# Reading a nanobody interface on a nickel responsive regulator

The target, a nickel responsive regulator from Aeropyrum: MVTVVSVSLPDHLVRKVDRAVEEYGFKSRSDLIKTALQTFLEDEDNKSSGSYRLIVVLSDHKSSPYVDKNIVGLIHSYSEELIALYHQILQGPYCITIAVVGGKDDWRTIVKKLRSLSGVLSVQSLPV

The starting nanobody (VHH): QVQLQESGGGLVAAGGSLRLSCAASGNISFLLLMGWYRQAPGKERELVASIFYYFFTDYADSVKGRFTISRDNAKNTVYLAMASLKPEDTAVYYCAASPGYDLDLPPSDERQYDYWGQGTQVTVSS

The two are predicted to dock like this:
Amino acid sequence: MVTVVSVSLPDHLVRKVDRAVEEYGFKSRSDLIKTALQTFLEDEDNKSSGSYRLIVVLSDHKSSPYVDKNIVGLIHSYSEELIALYHQILQGPYCITIAVVGGKDDWRTIVKKLRSLSGVLSVQSLPV
Amino acid sequence: QVQLQESGGGLVAAGGSLRLSCAASGNISFLLLMGWYRQAPGKERELVASIFYYFFTDYADSVKGRFTISRDNAKNTVYLAMASLKPEDTAVYYCAASPGYDLDLPPSDERQYDYWGQGTQVTVSS
């Protein structure tokens, strides 16, 4: 069963959507929007599924010289089931830290705390 | 309660090598931060090398390129390989470790470390 919904979006966002449809091979605006909504809403569904969570952190250690230790220390301290942790120096002052945490971990709290750290540029997560 | 036991110290000629070991025993959790400090007579204790988790190593400028810190991934044991030793490396070397990390303190701050060994003497002769 399909329900039709209508939304109003700013013109500049619609143009970005149209470029993304072309660039990433979505079938339509609706396909892209559906995929984006499914990704967002899967976080709610995955609370009860016990699935693992991948967390990816980009950091700038020049502006905050302890940031990478703070990232690793925070993940280690607030995760009860840390499956994997990886750290790599990138070009310039940037580093990437990648963690896999268990299904019973409060990954939303971990992500929130990571985003508050000085020197953290982005934090992304997805179910795995 | 964790206890740290250093070994591998001794007397060595300048230009020589030593390998220090520090084994943790007792009520064991993963030791997130492990390191080596040293104290020469009449001087303040100083960081020599530290290893944070499995990734981040830090060295004092005076030992960079000559000393290597490493840890056994399966055990709470840390090593310090010392090469090209100089008389100024003469000191008591202390192992330090902590299962936790205080975000409000710098990583190199001695207050980060909950557990300390008794120390092992390294003497480098001219």

The nanobody starts out against a helical stretch of the target, touching Tyr66, Asp68, Lys69, Asn70, Val72, Gly73 and His76, and reaches a strand carrying Leu85, Tyr86 and His87. Its binding loops, CDR1, CDR2 and CDR3, all take part. Residues are numbered sequentially along each chain, without an antibody numbering scheme.

All structures and changes in binding described here are computed predictions, not measurements. Each candidate is built from the template, the best design up to that point, and compared with it.

## CDR2 and CDR3 along the helix

What happens on changing tyrosine 53 to leucine, phenylalanine 56 to aspartate and tyrosine 101 to valine? In CDR2, Tyr53 touches the target's Val72 and Leu85, and Phe56 lies against its Asp68, Lys69, Val72 and His87. In CDR3, Tyr101 contacts the target's Asn70 and Gly73, hydrogen bonding to the former.

This candidate is predicted to bind far worse, and no reliable pose emerges. Removing these rings probably strips away buried surface, and Asp56 would bring a negative charge near the target's Asp68, but the effects cannot be separated.

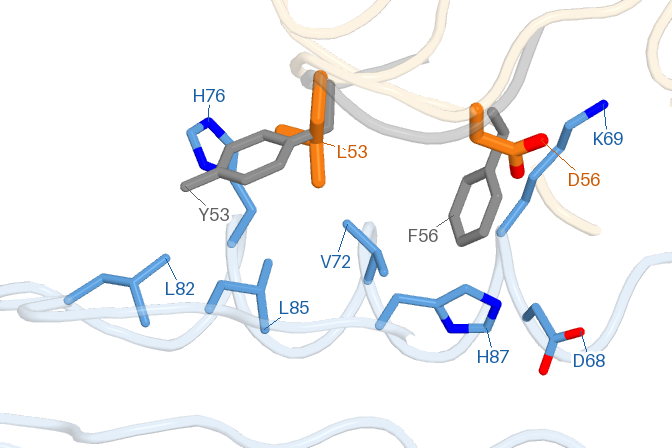
Tyrosine 53 to leucine and phenylalanine 56 to aspartate, overlaid on the earlier pose, with old side chains gray, new ones orange and target residues, including Asp68, Val72 and Leu85, blue. Here and below, any dashes link polar atoms that lie close in one sampled model; only those that persist from model to model count as bonds in the text.

How does proline 106 to valine fare? This CDR3 proline rests against the target's Tyr66.

Predicted binding is better, and the candidate becomes the template. Val106 touches the same tyrosine. Its branched side chain may fit the ring more closely, or the loop may benefit from losing proline's backbone constraint.

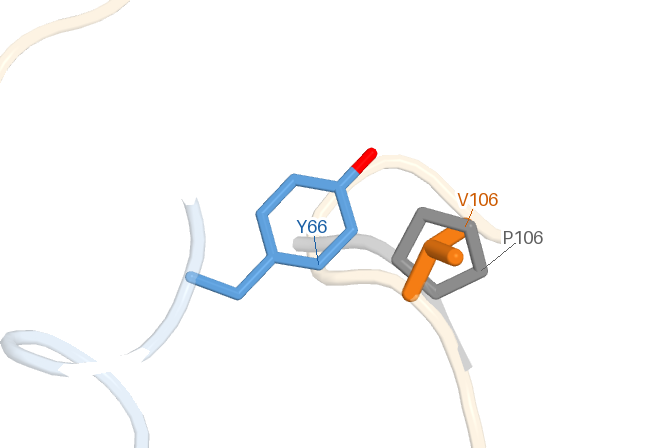
Proline 106 to valine, beside the target's Tyr66.

What follows from serine 108 to aspartate? This CDR3 serine makes no lasting contact with the target.

The candidate is predicted to bind better, so Asp108 is kept. It makes no lasting contact here either, which leaves the gain unexplained by contacts. Longer-range attraction to the target's Lys69 is one possibility.

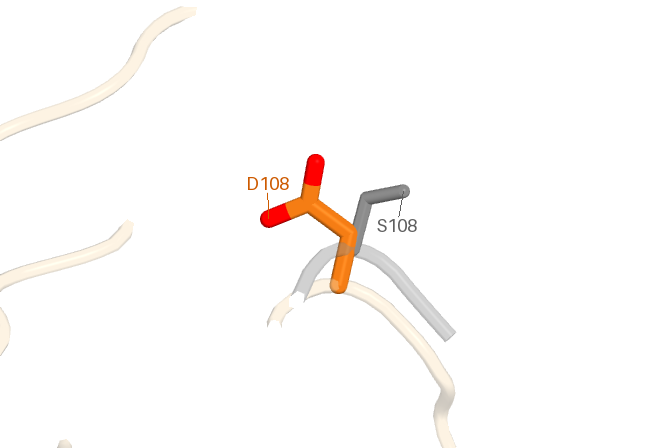
Serine 108 to aspartate, with no target residue near enough to draw.

What is the effect of phenylalanine 52 to methionine? The CDR2 ring sits against the target's Lys69, Val72 and Gly73.

Methionine is predicted to bind better and joins the template. It still touches Lys69 and Val72, though no longer Gly73. A flexible hydrophobic chain may settle against the helix more easily than a rigid ring.

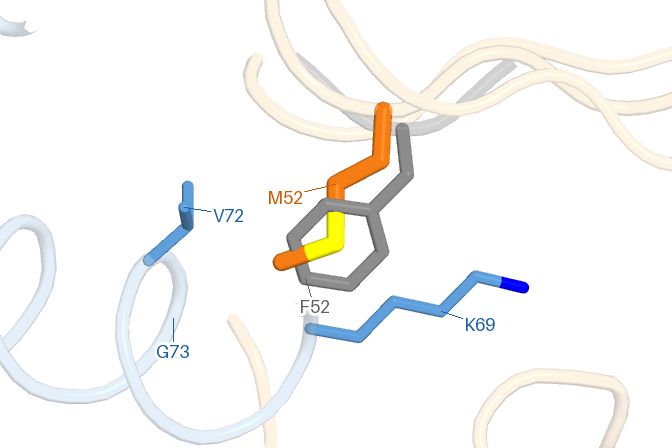
Phenylalanine 52 to methionine, with the target's Lys69, Val72 and Gly73.

What comes of combining leucine 33 to glycine, tyrosine 54 to aspartate and tyrosine 101 to leucine? Neither Leu33 in CDR1 nor Tyr54 in CDR2 touches the target consistently. Tyr101 now lies against the target's Lys69, Asn70 and Gly73 and hydrogen bonds to Asn70.

The combination is predicted to bind better, and all three substitutions carry forward. Gly33 and Asp54 remain without steady contacts, while Leu101 touches Gly73 and makes a backbone hydrogen bond to the target's Ser77. The binder's Leu32 also reaches Gly73, and its Tyr53 and the backbone of its Phe30 gain hydrogen bonds to the target's His76. The loops seem to reseat on the helix, though no single substitution can be credited.

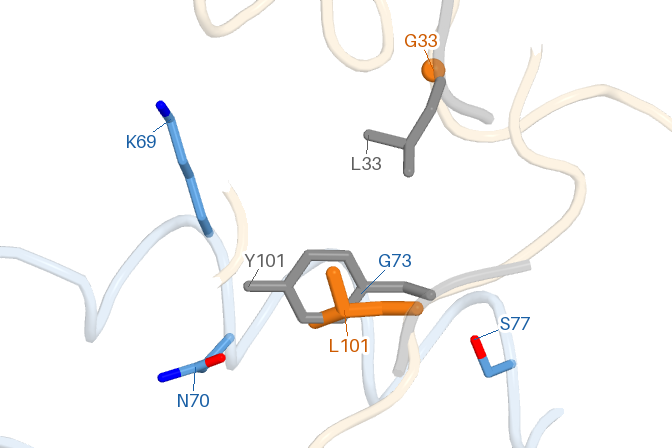
Tyrosine 101 to leucine and leucine 33 to glycine, with the target's Lys69, Asn70, Gly73 and Ser77.

## Around the target's Lys69

How does the template respond to aspartate 58 to glutamate with aspartate 108 to valine? Asp58 in CDR2 forms a salt bridge with the target's Lys69. In this template Asp108 does too, and also leans on the target's Tyr66.

The pair is predicted to bind far worse. Glu58 keeps its salt bridge, but Val108 only grazes Tyr66 and Lys69. The binder also loses Phe30's backbone bond to His76, Leu32's contact with Gly73 and Phe55's with Tyr86. The missing charge at 108 is a plausible cause, although the longer glutamate could also shift the binder.

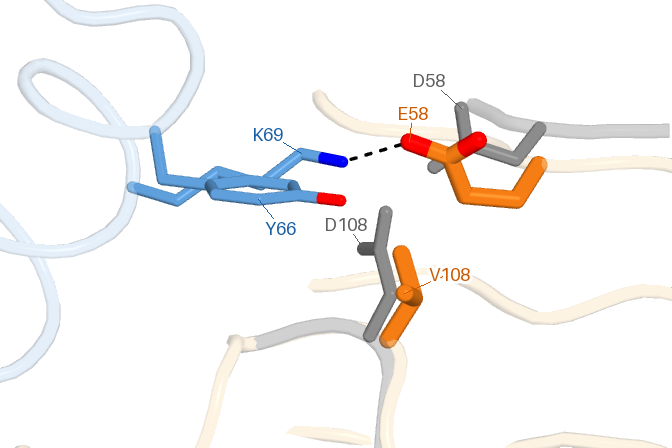
Aspartate 58 to glutamate and aspartate 108 to valine, near the target's Tyr66 and Lys69.

## CDR1 at the edge of the site

What does isoleucine 28 to methionine do? This CDR1 residue has no steady contact with the target.

Predicted binding is about the same, so the template keeps isoleucine. Met28 also stays clear of the target, which probably explains why exchanging one hydrophobic chain for another matters little.

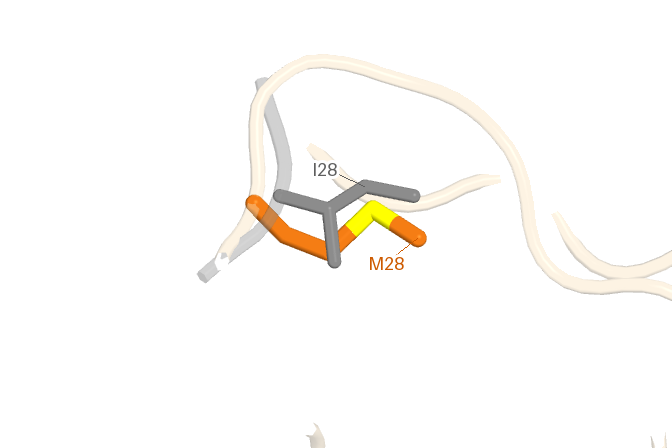
Isoleucine 28 to methionine, with no target residue within drawing range.

## Side chains and turns facing the helix

What results from phenylalanine 56 to tyrosine, leucine 103 to phenylalanine and aspartate 108 to glutamate? Phe56 contacts the target's Asp68, Lys69, Val72 and His87. Leu103 in CDR3 touches the target's Leu74, while Asp108 meets Tyr66 and pairs with Lys69.

Although the substitutions look conservative, the candidate is predicted to bind far worse and cannot be placed with confidence. Each enlarges a contacting side chain, so crowding is possible, but where it would arise is unclear.

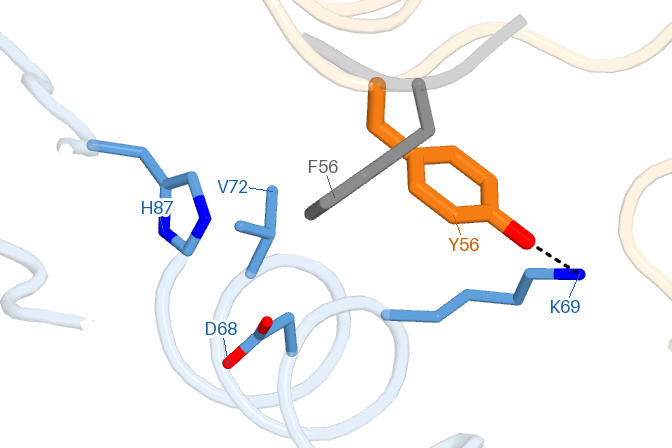
Phenylalanine 56 to tyrosine, among the target's Asp68, Lys69, Val72 and His87.

Where does proline 107 to phenylalanine lead? This CDR3 proline lies against the target's Tyr66 and Lys69.

It leads to far worse predicted binding. Phe107 touches both residues, but the binder's Val106 and Asp108 lose Tyr66, and its Leu103 loses Leu74. The bulky ring, or the loss of proline's rigidity, probably displaces the surrounding loop.

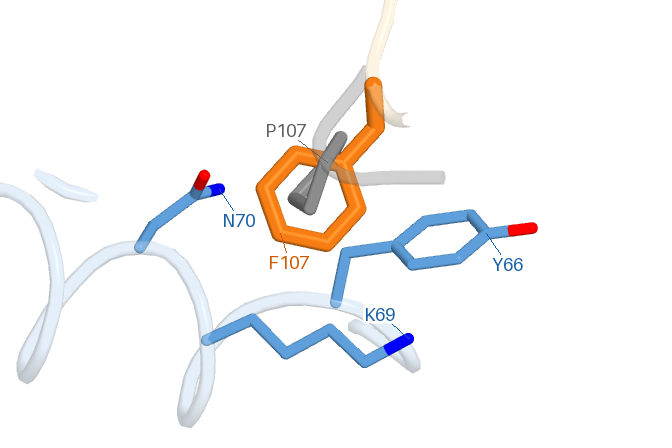
Proline 107 to phenylalanine, with the target's Tyr66, Lys69 and Asn70.

What about glycine 100 to proline? This CDR3 glycine only brushes the target's His76 and Ser77.

The candidate is predicted to bind far worse, with no dependable pose. Glycine needs little room and allows backbone angles that other residues resist, so proline may disrupt the loop's close approach to the helix.

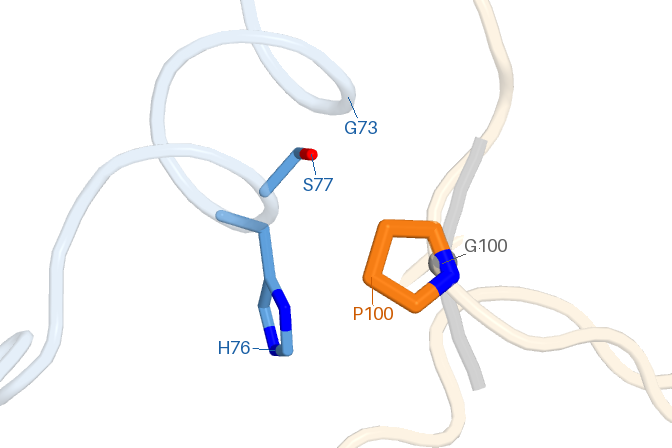
Glycine 100 to proline, near the target's Gly73, His76 and Ser77.

## Around the target's His76

How do isoleucine 28 to methionine and phenylalanine 30 to leucine work together? Ile28 makes no steady contact. Phe30, also in CDR1, rests on the target's His76 and hydrogen bonds to it through the backbone.

Together they are predicted to bind better, giving a new template. Met28 stays out of contact, and Leu30 keeps the backbone bond while giving up the packing. Since Met28 alone made little difference on the same template, Leu30 is the likelier source of the gain. The contacts do not show why, but the ring appears dispensable.

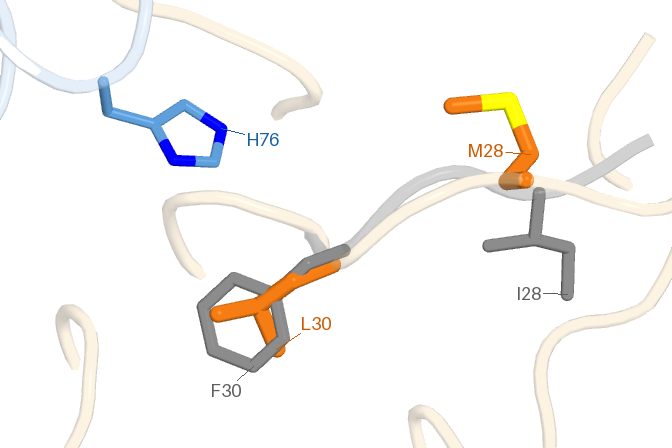
Phenylalanine 30 to leucine and isoleucine 28 to methionine, with the target's His76.

What happens with tyrosine 53 to glycine, phenylalanine 55 to tyrosine and proline 99 to valine? Tyr53 touches the target's Val72, His76 and Leu85 and hydrogen bonds to His76. Phe55 in CDR2 covers the target's Val72, Leu85, Tyr86 and His87. Pro99 in CDR3 makes a backbone hydrogen bond to His76.

Predicted binding is far worse. Gly53 loses steady contact, Val99 scarcely reaches His76, and the binder's Leu30 loses its bond to that histidine. Tyr55 keeps Val72 and Leu85 and hydrogen bonds to the Leu85 backbone, but leaves Tyr86 and His87. The binder's Leu103 picks up the target's Asn70. These gains seem too small to offset the losses around His76, though the blame cannot be divided.

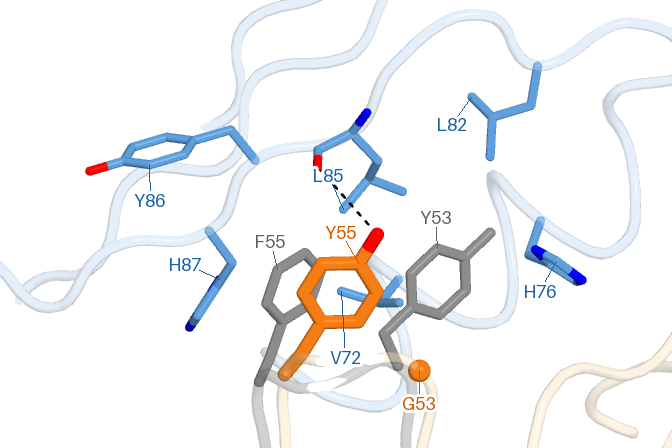
Tyrosine 53 to glycine and phenylalanine 55 to tyrosine, with target residues including Val72, His76, Leu85 and His87.

## CDR2 and CDR3 across helix and strand

What is the result of tyrosine 53 to aspartate, phenylalanine 56 to tyrosine and leucine 103 to asparagine? Tyr53 spans the target's Val72, His76 and Leu85, and Phe56 its Asp68, Lys69, Val72 and His87. Leu103 now touches the target's Leu74 and Tyr78.

This candidate is predicted to bind far worse and finds no convincing pose. Every substitution adds polarity against a partly hydrophobic surface, where shedding water could be costly, but none is tested alone.

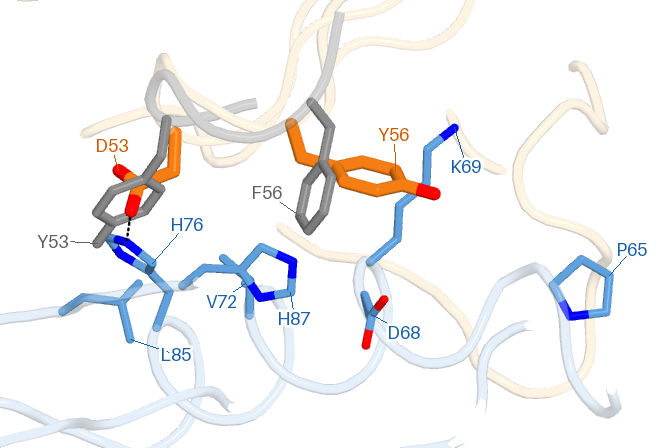
Tyrosine 53 to aspartate and phenylalanine 56 to tyrosine, with target residues including Asp68, Val72, His76 and Leu85.

How does glycine 100 to serine compare with the template? The glycine still makes only glancing contact with the target's His76 and Ser77.

Serine is predicted to bind far worse. It just grazes Ser77, while the binder's Phe55 loses the target's Tyr86 and its Asp108 loses Tyr66. With serine and proline both faring badly, the position probably needs glycine's small size or backbone freedom.

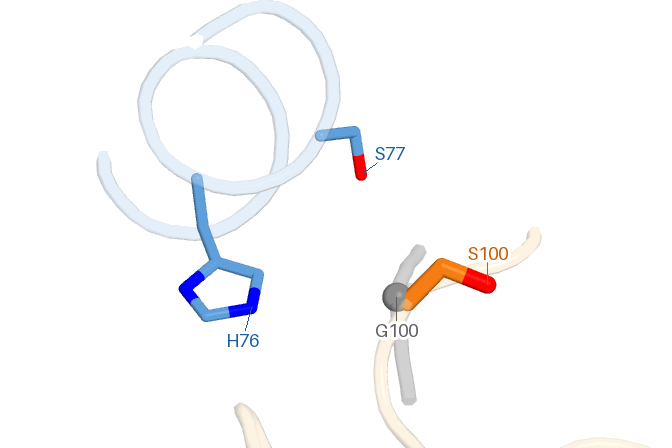
Glycine 100 to serine, beside the target's His76 and Ser77.

What follows from phenylalanine 56 to tyrosine, proline 99 to leucine and valine 106 to isoleucine? Phe56 sits among the target's Asp68, Lys69, Val72 and His87, Pro99 bonds through its backbone to His76, and Val106 touches Tyr66.

The prediction is far worse binding, without a trustworthy pose. Every candidate carrying Tyr56 has lost its pose, suggesting that the added hydroxyl fits poorly. Other substitutions always accompanied it, however, and Leu99 or Ile106 could be responsible here.

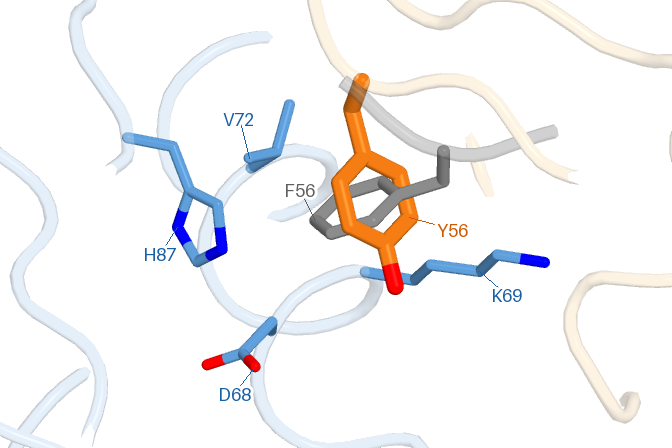
Phenylalanine 56 to tyrosine, facing the target's Asp68, Lys69, Val72 and His87.

## The whole interface

The best design overall is the template that acquired Met28 and Leu30. It also carries Gly33, Met52, Asp54, Leu101, Val106 and Asp108. It is predicted to bind far better than the starting nanobody, with a confidently modelled interface.

Its sequence: QVQLQESGGGLVAAGGSLRLSCAASGNMSLLLGMGWYRQAPGKERELVASIMYDFFTDYADSVKGRFTISRDNAKNTVYLAMASLKPEDTAVYYCAASPGLDLDLVPDDERQYDYWGQGTQVTVSS

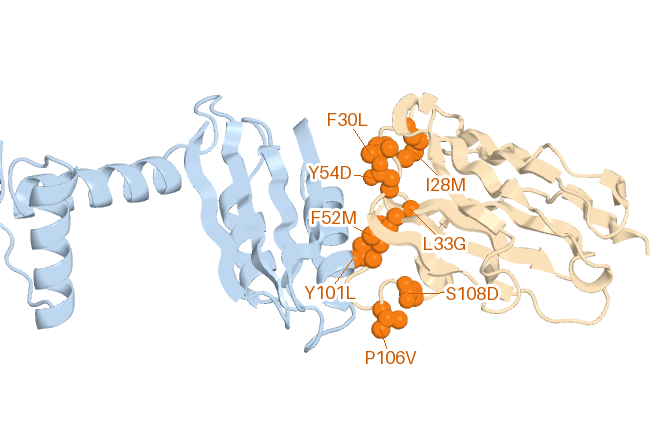
The final complex, with the target pale blue, the binder pale orange and side chains that differ from the start as orange spheres.

## What this target wants from a binder

The predictions favor aromatic side chains at binder positions 53, 55 and 56, covering the target's Val72 and the neighboring strand. Elsewhere they favor nonaromatic hydrophobic residues: Met52 against the target's Lys69 and Val72, Leu101 at Gly73, Leu103 at Leu74 and Tyr78, and Val106 with Pro107 at Tyr66.

The favored polar contacts center on the target's Lys69, paired with the binder's Asp58 and Asp108, and on its His76, hydrogen bonded to Tyr53 and the backbones of Leu30 and Pro99.

The clearest things to avoid, each tested alone, are proline or serine in place of the binder's Gly100 and phenylalanine in place of its Pro107. On evidence from combined substitutions only, the predictions also discourage removing the ring at 53, adding polarity at 56, replacing Pro99 or Leu103, and losing the charge at 108.